# Substitutions in a nanobody against a Calx-beta domain-containing protein

The target is a Calx-beta domain-containing protein from an unclassified Microcoleus.

Target sequence: MAFILSSKEFWVAEGGKVRGAVLRKGDTSLREVVMLSTSARSAKPGVDYQHIEKEIEFLPGERQLDFDIQIYRDNQPEFQEEFAIQLLRVPQTHFGYAGQLEEPNIAIVKILDMDT

Starting nanobody, numbered sequentially along the chain: DVQLVESGGGSVQAGGSLRLSCAASGKSISDHAMGWFRQAPGKEREGVAAGISGYRGPYYADSVKGRFTVSLDNAENTVYLQMNSLKPEDTALYYCAAAEGLHFSAEDPSLWAYWGQGTQVTVSS

Co-folded model of the target and the binder:
Amino acid sequence: MAFILSSKEFWVAEGGKVRGAVLRKGDTSLREVVMLSTSARSAKPGVDYQHIEKEIEFLPGERQLDFDIQIYRDNQPEFQEEFAIQLLRVPQTHFGYAGQLEEPNIAIVKILDMDT
Amino acid sequence: DVQLVESGGGSVQAGGSLRLSCAASGKSISDHAMGWFRQAPGKEREGVAAGISGYRGPYYADSVKGRFTVSLDNAENTVYLQMNSLKPEDTALYYCAAAEGLHFSAEDPSLWAYWGQGTQVTVSS
Repeated sequence: MAFILSSKEFWVAEGGKVRGAVLRKGDTSLREVVMLSTSARSAKPGVDYQHIEKEIEFLPGERQLDFDIQIYRDNQPEFQEEFAIQLLRVPQTHFGYAGQLEEPNIAIVKILDMDT
Repeated sequence: DVQLVESGGGSVQAGGSLRLSCAASGKSISDHAMGWFRQAPGKEREGVAAGISGYRGPYYADSVKGRFTVSLDNAENTVYLQMNSLKPEDTALYYCAAAEGLHFSAEDPSLWAYWGQGTQVTVSS
């Protein structure tokens, strides 16, 4: 049993909202927790995209939990910028089982710029 | 609901060209990421090209870069796939698809909410 992202790559319009999922593969009988986090590449958190860092709890029987990330609009003509979404193991101090990770556990989000 | 109707498929010799069209109705393509997928016998469905009208930097699969061009025409509410330098490996059933919003992933068909019936492309050597 392992957790993955629904894709290793997402493409989104500037000002739009990217939607993806965390998927649980294999046995779903346990309550498990994983961390979902954004990390900067050429795009800046809080300026170009909504930064997130949160625990995702899978109850017994849950196979998929969706997430979305807001992309902010700016007026600067830029070439495509990007950031990453990561799955991470939770710290040992959390109640429940820490979820195991498989690839893809990192996804690149490419922000498309307006065509003018 | 978005309704998608592909046309332009057919048979062509290797090195030839075809242009596929996907006429959309019900909703504007300006509100949806649009893409082309293909499935050859015995192979998995794969993303070919995709884009968002009014935004630059469309996606292309590595196998078609430099040979295929996707374009989106808001006035006609139609998506095109220009296929040049066709190879026998391009033989497949080609599908037009639309995502729910202005985002996509070529690897995740579940993000693509609307699909056409497909149009056959056959490239003979």

All structures and changes in binding described here come from computation, not from experiment.

## Step 1: R56V

R56V, in the binder's CDR2 loop, comes out behind the starting design in the prediction. Arg56 makes a backbone-to-backbone hydrogen bond with target Asp113 and also bonds to the backbone of target Met114. Valine keeps the former and rests against target Asp115, but the Met114 bond goes, as does a salt bridge from binder Glu107 to target Lys8. Either loss may contribute. The starting sequence remains the working design.

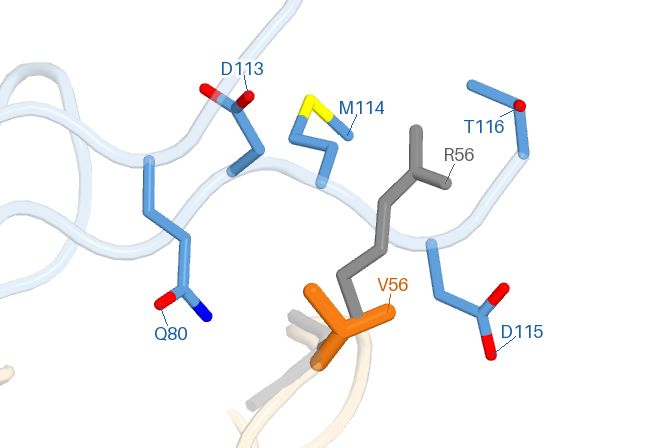
R56V, with the old side chain in gray, the new one in orange, and target residues including Asp113, Met114 and Asp115 in blue. Dashes in these pictures mark polar contacts in a single prediction; only those that persist from model to model count as bonds in the text.

## Step 2: F104M

With F104M, in CDR3, predicted affinity decreases sharply. Phe104 lies against target Trp11, and their backbones share a hydrogen bond. The methionine variant cannot be placed reliably on the target. Methionine is hydrophobic but flexible, so the flat ring probably supplies a fit that it cannot. Phe104 stays.

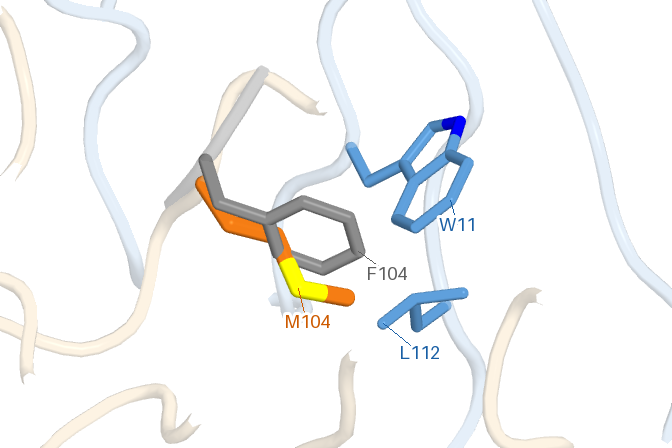
F104M beside target Trp11 and Leu112.

## Step 3: H103I

The CDR3 substitution H103I makes the modelled interaction stronger. His103 touches target Val12, Val18 and Arg19 and hydrogen-bonds to the backbone of Lys17. Isoleucine settles against target Phe10, Val12 and Val18, while binder Ser105, Ala106 and Glu107 gain hydrogen bonds to target Glu9. A compact, beta-branched side chain may fit these strands better and let the rest of the loop adjust. H103I enters the working design.

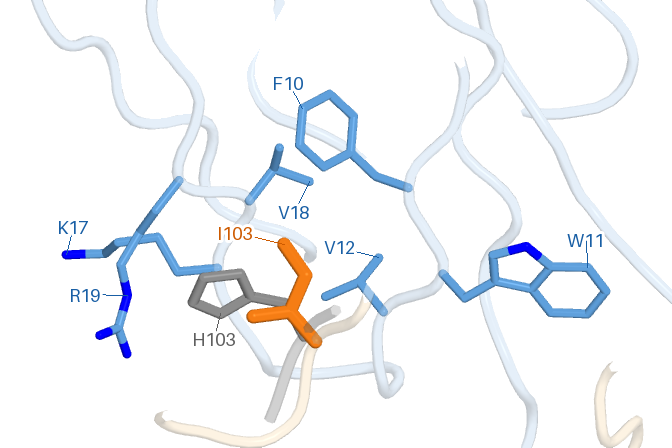
H103I among target Phe10, Val12, Lys17, Val18 and Arg19.

## Step 4: G54H

Predicted affinity decreases with G54H, in CDR2. Glycine and histidine both make a backbone hydrogen bond with target Asp115, so the local contacts do not explain the result. Farther away, binder Ser105 loses a hydrogen bond to target Glu9. The loop may prefer a backbone shape that glycine adopts more easily, and Gly54 is kept.

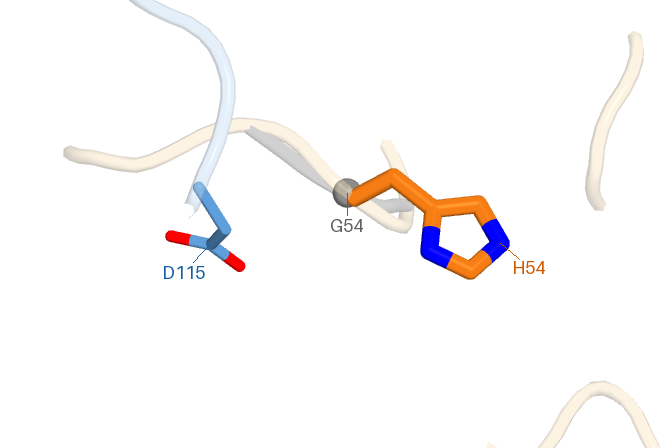
G54H next to target Asp115.

## Step 5: F104T

F104T comes out far behind the working design in the prediction. Where Phe104 lies against target Trp11 and pairs with its backbone, the threonine variant has no dependable bound arrangement. A short, polar side chain presumably covers too little of the broad tryptophan ring. The substitution is dropped.

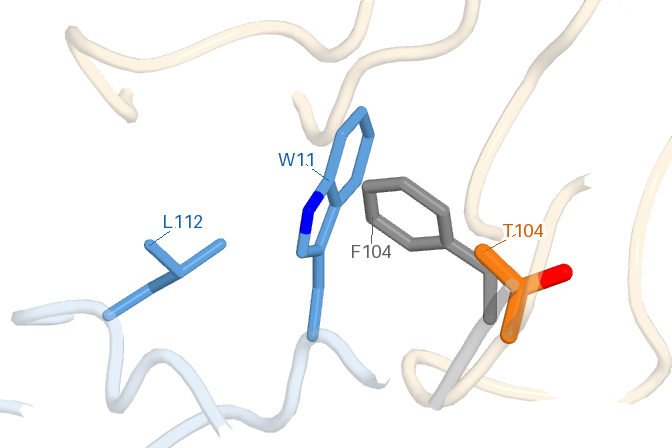
F104T with target Trp11 and Leu112.

## Step 6: L102W

The modelled interaction gets weaker with L102W, in CDR3. Leucine and tryptophan both touch target Ala13 and form a backbone-to-backbone hydrogen bond with it. The larger ring finds no new partner, but the contacts leave the decrease unexplained. The working design keeps Leu102.

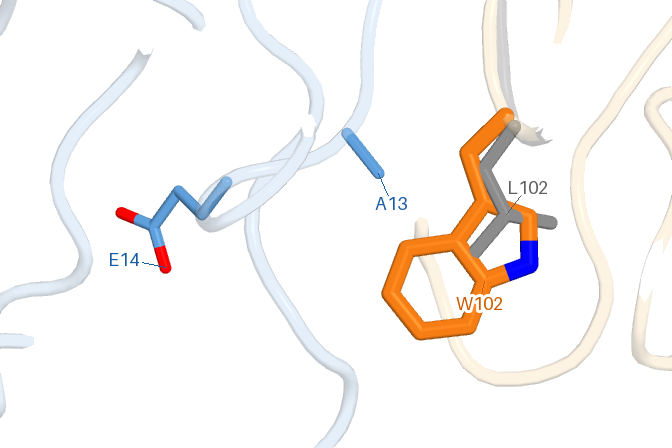
L102W near target Ala13 and Glu14.

## Step 7: A106P

With A106P, in CDR3, predicted affinity increases. The backbone of Ala106 hydrogen-bonds to target Glu9, whereas proline, which has no amide hydrogen, presses its ring against target Glu9 and Trp11. Binder Ser105 and Glu107 also give up the bonds to Glu9 gained in step 3. The new packing, perhaps with a stiffer loop, appears to outweigh those losses. A106P is carried forward alongside H103I.

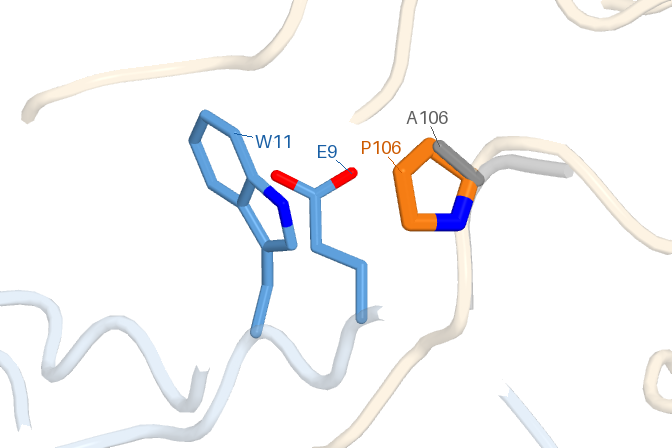
A106P beside target Glu9 and Trp11.

## Step 8: D108P

D108P, farther along CDR3, makes the modelled interaction much weaker. Asp108 only grazes target Ser6, yet the proline variant has no trustworthy placement. So light a contact hardly accounts for so large an effect. More likely, proline's restricted backbone disturbs the shape of the loop. Asp108 is retained.

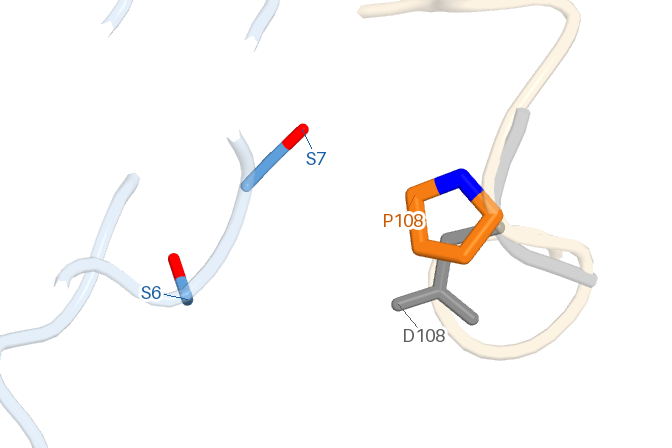
D108P laid onto the earlier design's pose, with target Ser6 and Ser7.

## Step 9: G54I

The prediction puts G54I far behind the working design. Gly54 pairs with the backbone of target Asp115, but with isoleucine the model of the complex is too uncertain to assign contacts. A beta-branched residue has much less backbone freedom than glycine, which may distort CDR2. The substitution is set aside.

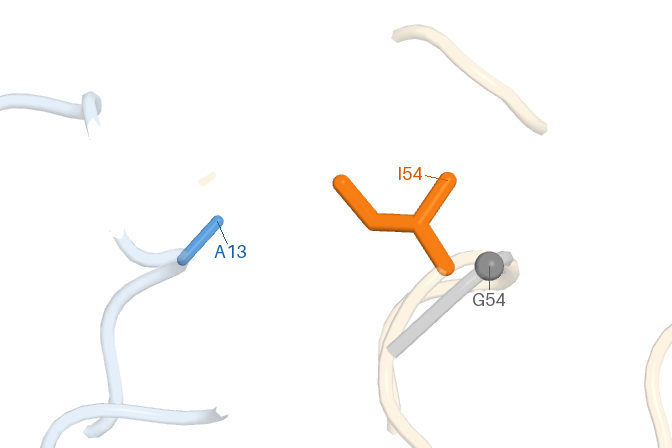
G54I superimposed on the earlier design's pose, near target Ala13.

## Step 10: Y55P

Predicted affinity decreases steeply with Y55P, in CDR2. Tyr55 spreads across target Ala13, Glu14, Leu112, Asp113 and Met114 and hydrogen-bonds to the backbone of Glu14, joining separate stretches of the target chain. The proline variant finds no convincing position. Proline probably lacks the reach for that surface and may also bend the loop, so Tyr55 stays.

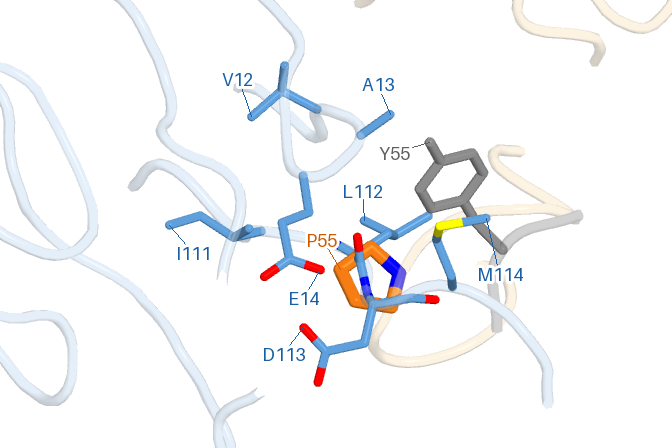
Y55P laid onto the earlier design's pose, with target residues including Ala13, Glu14, Leu112, Asp113 and Met114.

## Step 11: S105G

S105G, in CDR3, leaves the modelled interaction far weaker. Ser105 hydrogen-bonds to target Ser7 and to the backbone of target Glu9, while glycine holds no lasting contact. Binder Arg56 also loses its bond to the backbone of target Met114. Removing the hydroxyl and adding flexibility plausibly loosens this part of the loop. Ser105 is kept.

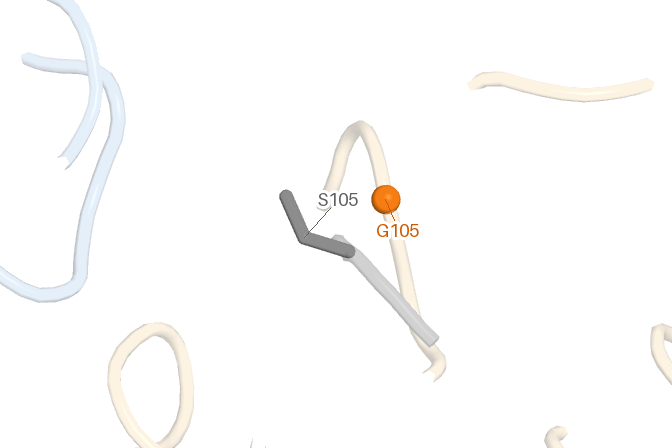
S105G with the old binder laid onto the new pose and no target residue near enough to draw.

## Step 12: G54S

G54S brings a large decrease in predicted affinity. Glycine's backbone bond with target Asp115 cannot be assessed in the variant, whose placement is unreliable. Small serine fares worse than bulky histidine did, so size alone is a poor explanation. A need for glycine's backbone freedom fits all three replacements, though it does not say why histidine costs least. Gly54 remains.

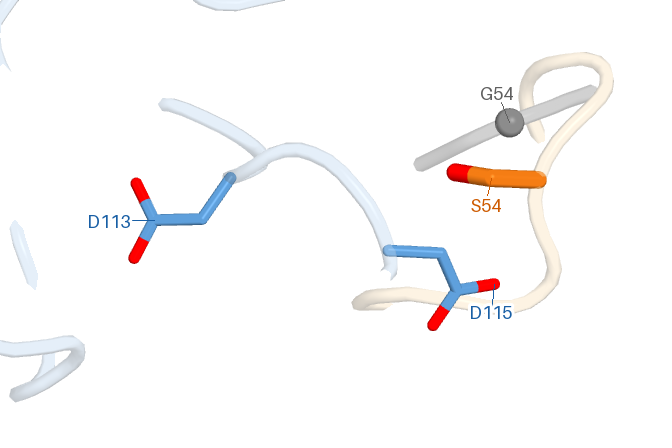
G54S overlaid on the earlier design's pose, beside target Asp113 and Asp115.

## Step 13: P106L

P106L comes out behind in the prediction. Pro106 sits against target Glu9 and Trp11, whereas leucine merely brushes Trp11. Binder Tyr55 loses its hold on target Glu14, and binder Arg56 its bond to target Met114. New contacts, from binder Tyr59 to target Gln80 and Leu112 and from binder Glu107 to target Lys8, do not compensate. Proline's shape seems to matter more than hydrophobic bulk, and it stays.

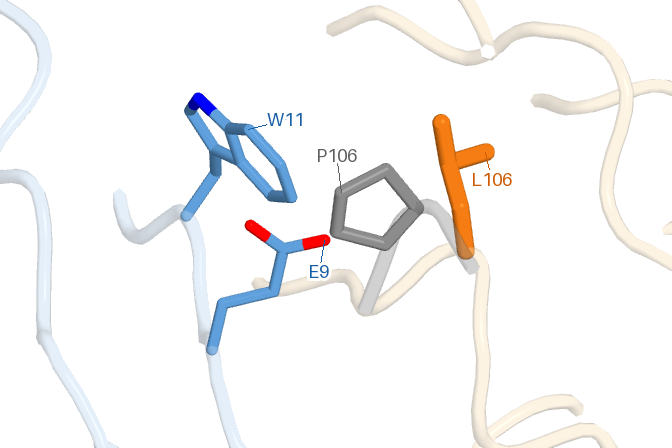
P106L with target Glu9 and Trp11.

## Step 14: F104L

The modelled interaction gets much weaker with F104L. In place of Phe104 seated against target Trp11, there is no well-defined complex. Leucine, methionine and threonine all fall far short, which suggests that this site needs an aromatic ring and that hydrophobicity alone is insufficient. Phe104 is retained.

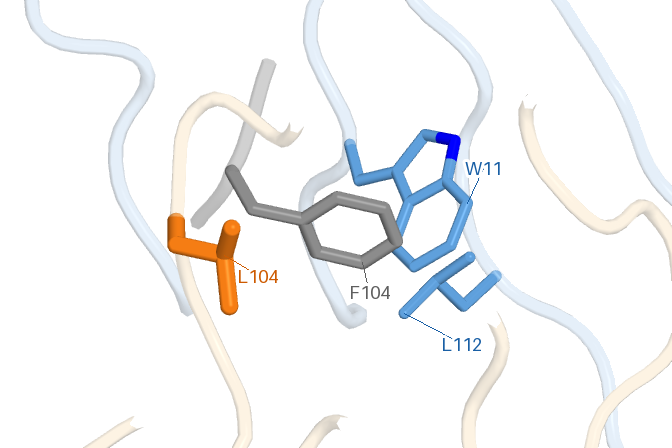
F104L next to target Trp11 and Leu112.

## Step 15: R56P

R56P falls far behind the working design in the prediction. Arg56 leans on target Asp113, pairs with its backbone and bonds to the backbone of Met114. Proline only skims target Leu112 and Asp113. Binder Ile52 also loses contact with target Ala13, and binder Tyr55 with target Glu14. Unable to donate a backbone hydrogen bond, proline probably unseats this stretch of CDR2. It is not kept.

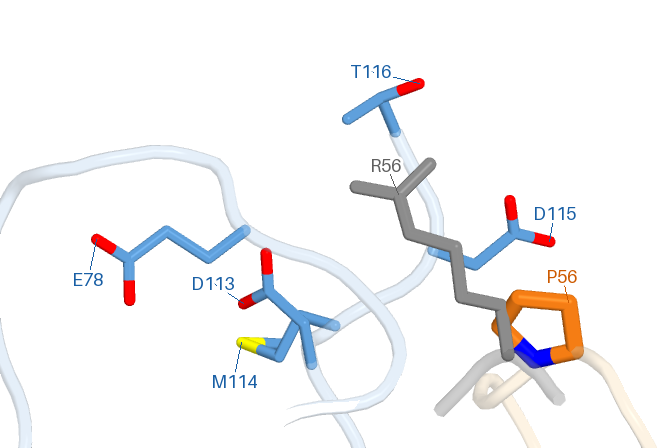
R56P near target Glu78, Asp113, Met114 and Asp115.

## Step 16: Y55K

With Y55K, predicted affinity decreases greatly. Lysine still touches target Ala13, Leu112, Asp113 and Met114, but lacks tyrosine's packing and hydrogen bond at Glu14. Binder Arg56 gains a contact with target Asp115. A thin, flexible chain probably fills this site less well than a ring, even though it brings positive charge near acidic residues. Tyr55 remains.

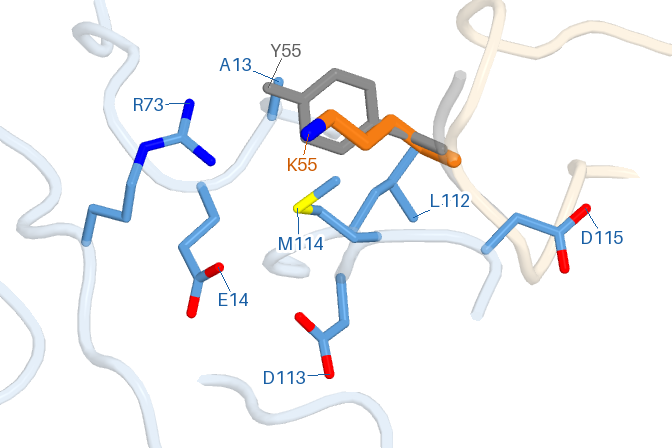
Y55K among target Ala13, Glu14, Arg73, Leu112, Asp113 and Met114.

## Step 17: R56Y

R56Y weakens the modelled interaction. Tyrosine preserves the backbone pairing with target Asp113, but not arginine's packing there or its bond to target Met114. Binder Tyr55 trades its hydrogen bond to target Glu14 for one to target Arg73. Arginine's long, positive side chain may suit this acidic loop better than any of the neutral replacements, and it is kept.

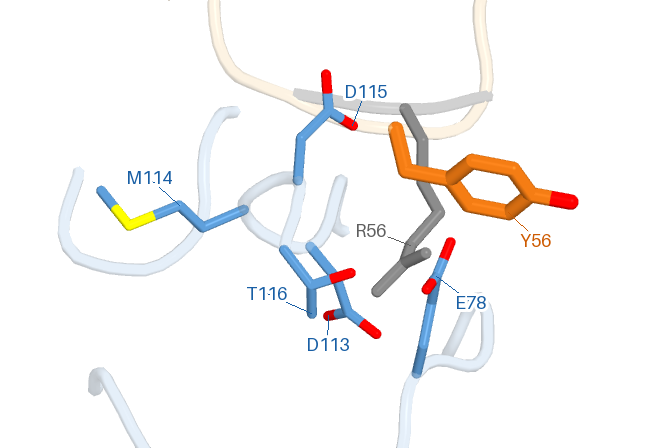
R56Y with target Glu78, Asp113, Met114 and Asp115.

## Step 18: I103T

I103T comes out ahead in the prediction. Ile103 contacts target Phe10, Val12 and Val18. Threonine leaves Phe10, touches target Val12, Lys17, Val18 and Arg19, and hydrogen-bonds to the backbone of target Trp11. Elsewhere, binder Leu111 meets target Ser6, and binder Arg56 loses its bond to target Met114. Threonine keeps the beta-branched shape and adds a hydroxyl, which may suit a site offering both nonpolar side chains and exposed backbone. I103T joins the working design.

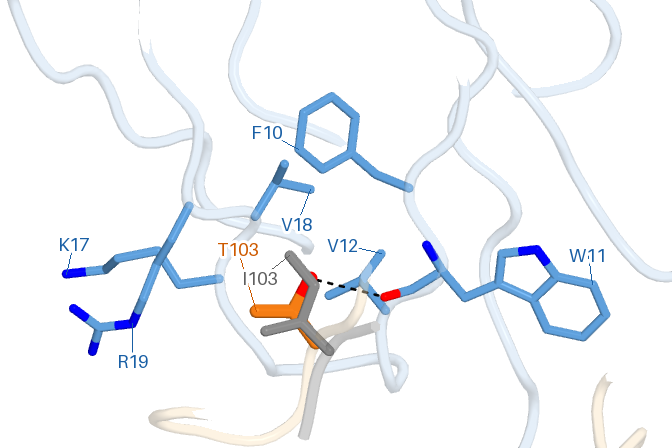
I103T among target Phe10, Trp11, Val12, Lys17, Val18 and Arg19.

## The final design: H103T and A106P

The best design carries Thr103, reached by way of isoleucine, and Pro106. Its predicted affinity is far higher than that of the starting nanobody, and its interface is modelled with confidence.

Final sequence: DVQLVESGGGSVQAGGSLRLSCAASGKSISDHAMGWFRQAPGKEREGVAAGISGYRGPYYADSVKGRFTVSLDNAENTVYLQMNSLKPEDTALYYCAAAEGLTFSPEDPSLWAYWGQGTQVTVSS

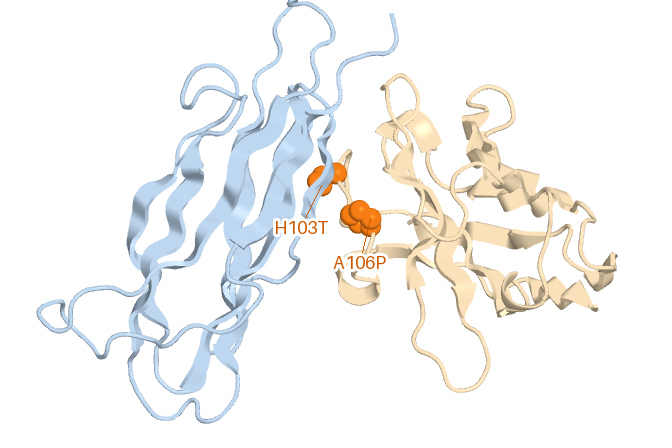
The final complex, with the target in pale blue, the binder in pale orange, and the side chains changed by H103T and A106P as orange spheres.

## What this target wants from a binder

The predictions favor a binder that pairs backbone with backbone in two regions: CDR3 positions 102 and 104 with target Ala13 and Trp11, and CDR2 positions 54 and 56 with target Asp115 and Asp113.

In the binder's CDR3, they favor a compact, beta-branched residue at 103, with threonine the best of those tried. Position 104 calls for phenylalanine against target Trp11, although no other aromatic is tested. Serine at 105 supplies a hydrogen bond to the backbone of target Glu9, and proline at 106 sets a rigid ring against Glu9 and Trp11.

In CDR2, the predictions favor glycine at 54, tyrosine's broad ring at 55 across target Ala13 and Leu112 to Met114, and a long, positive arginine at 56 beside the target's aspartates.

The largest predicted penalties come from non-aromatic residues at binder positions 55 and 104, isoleucine or serine at 54, glycine at 105, and proline at 56 or 108. Histidine at 54, valine or tyrosine at 56, tryptophan at 102 and leucine at 106 cost less but are also disfavored. Proline has to be judged site by site: it is favored at 106, where its ring gains packing, and strongly disfavored at every other position tried.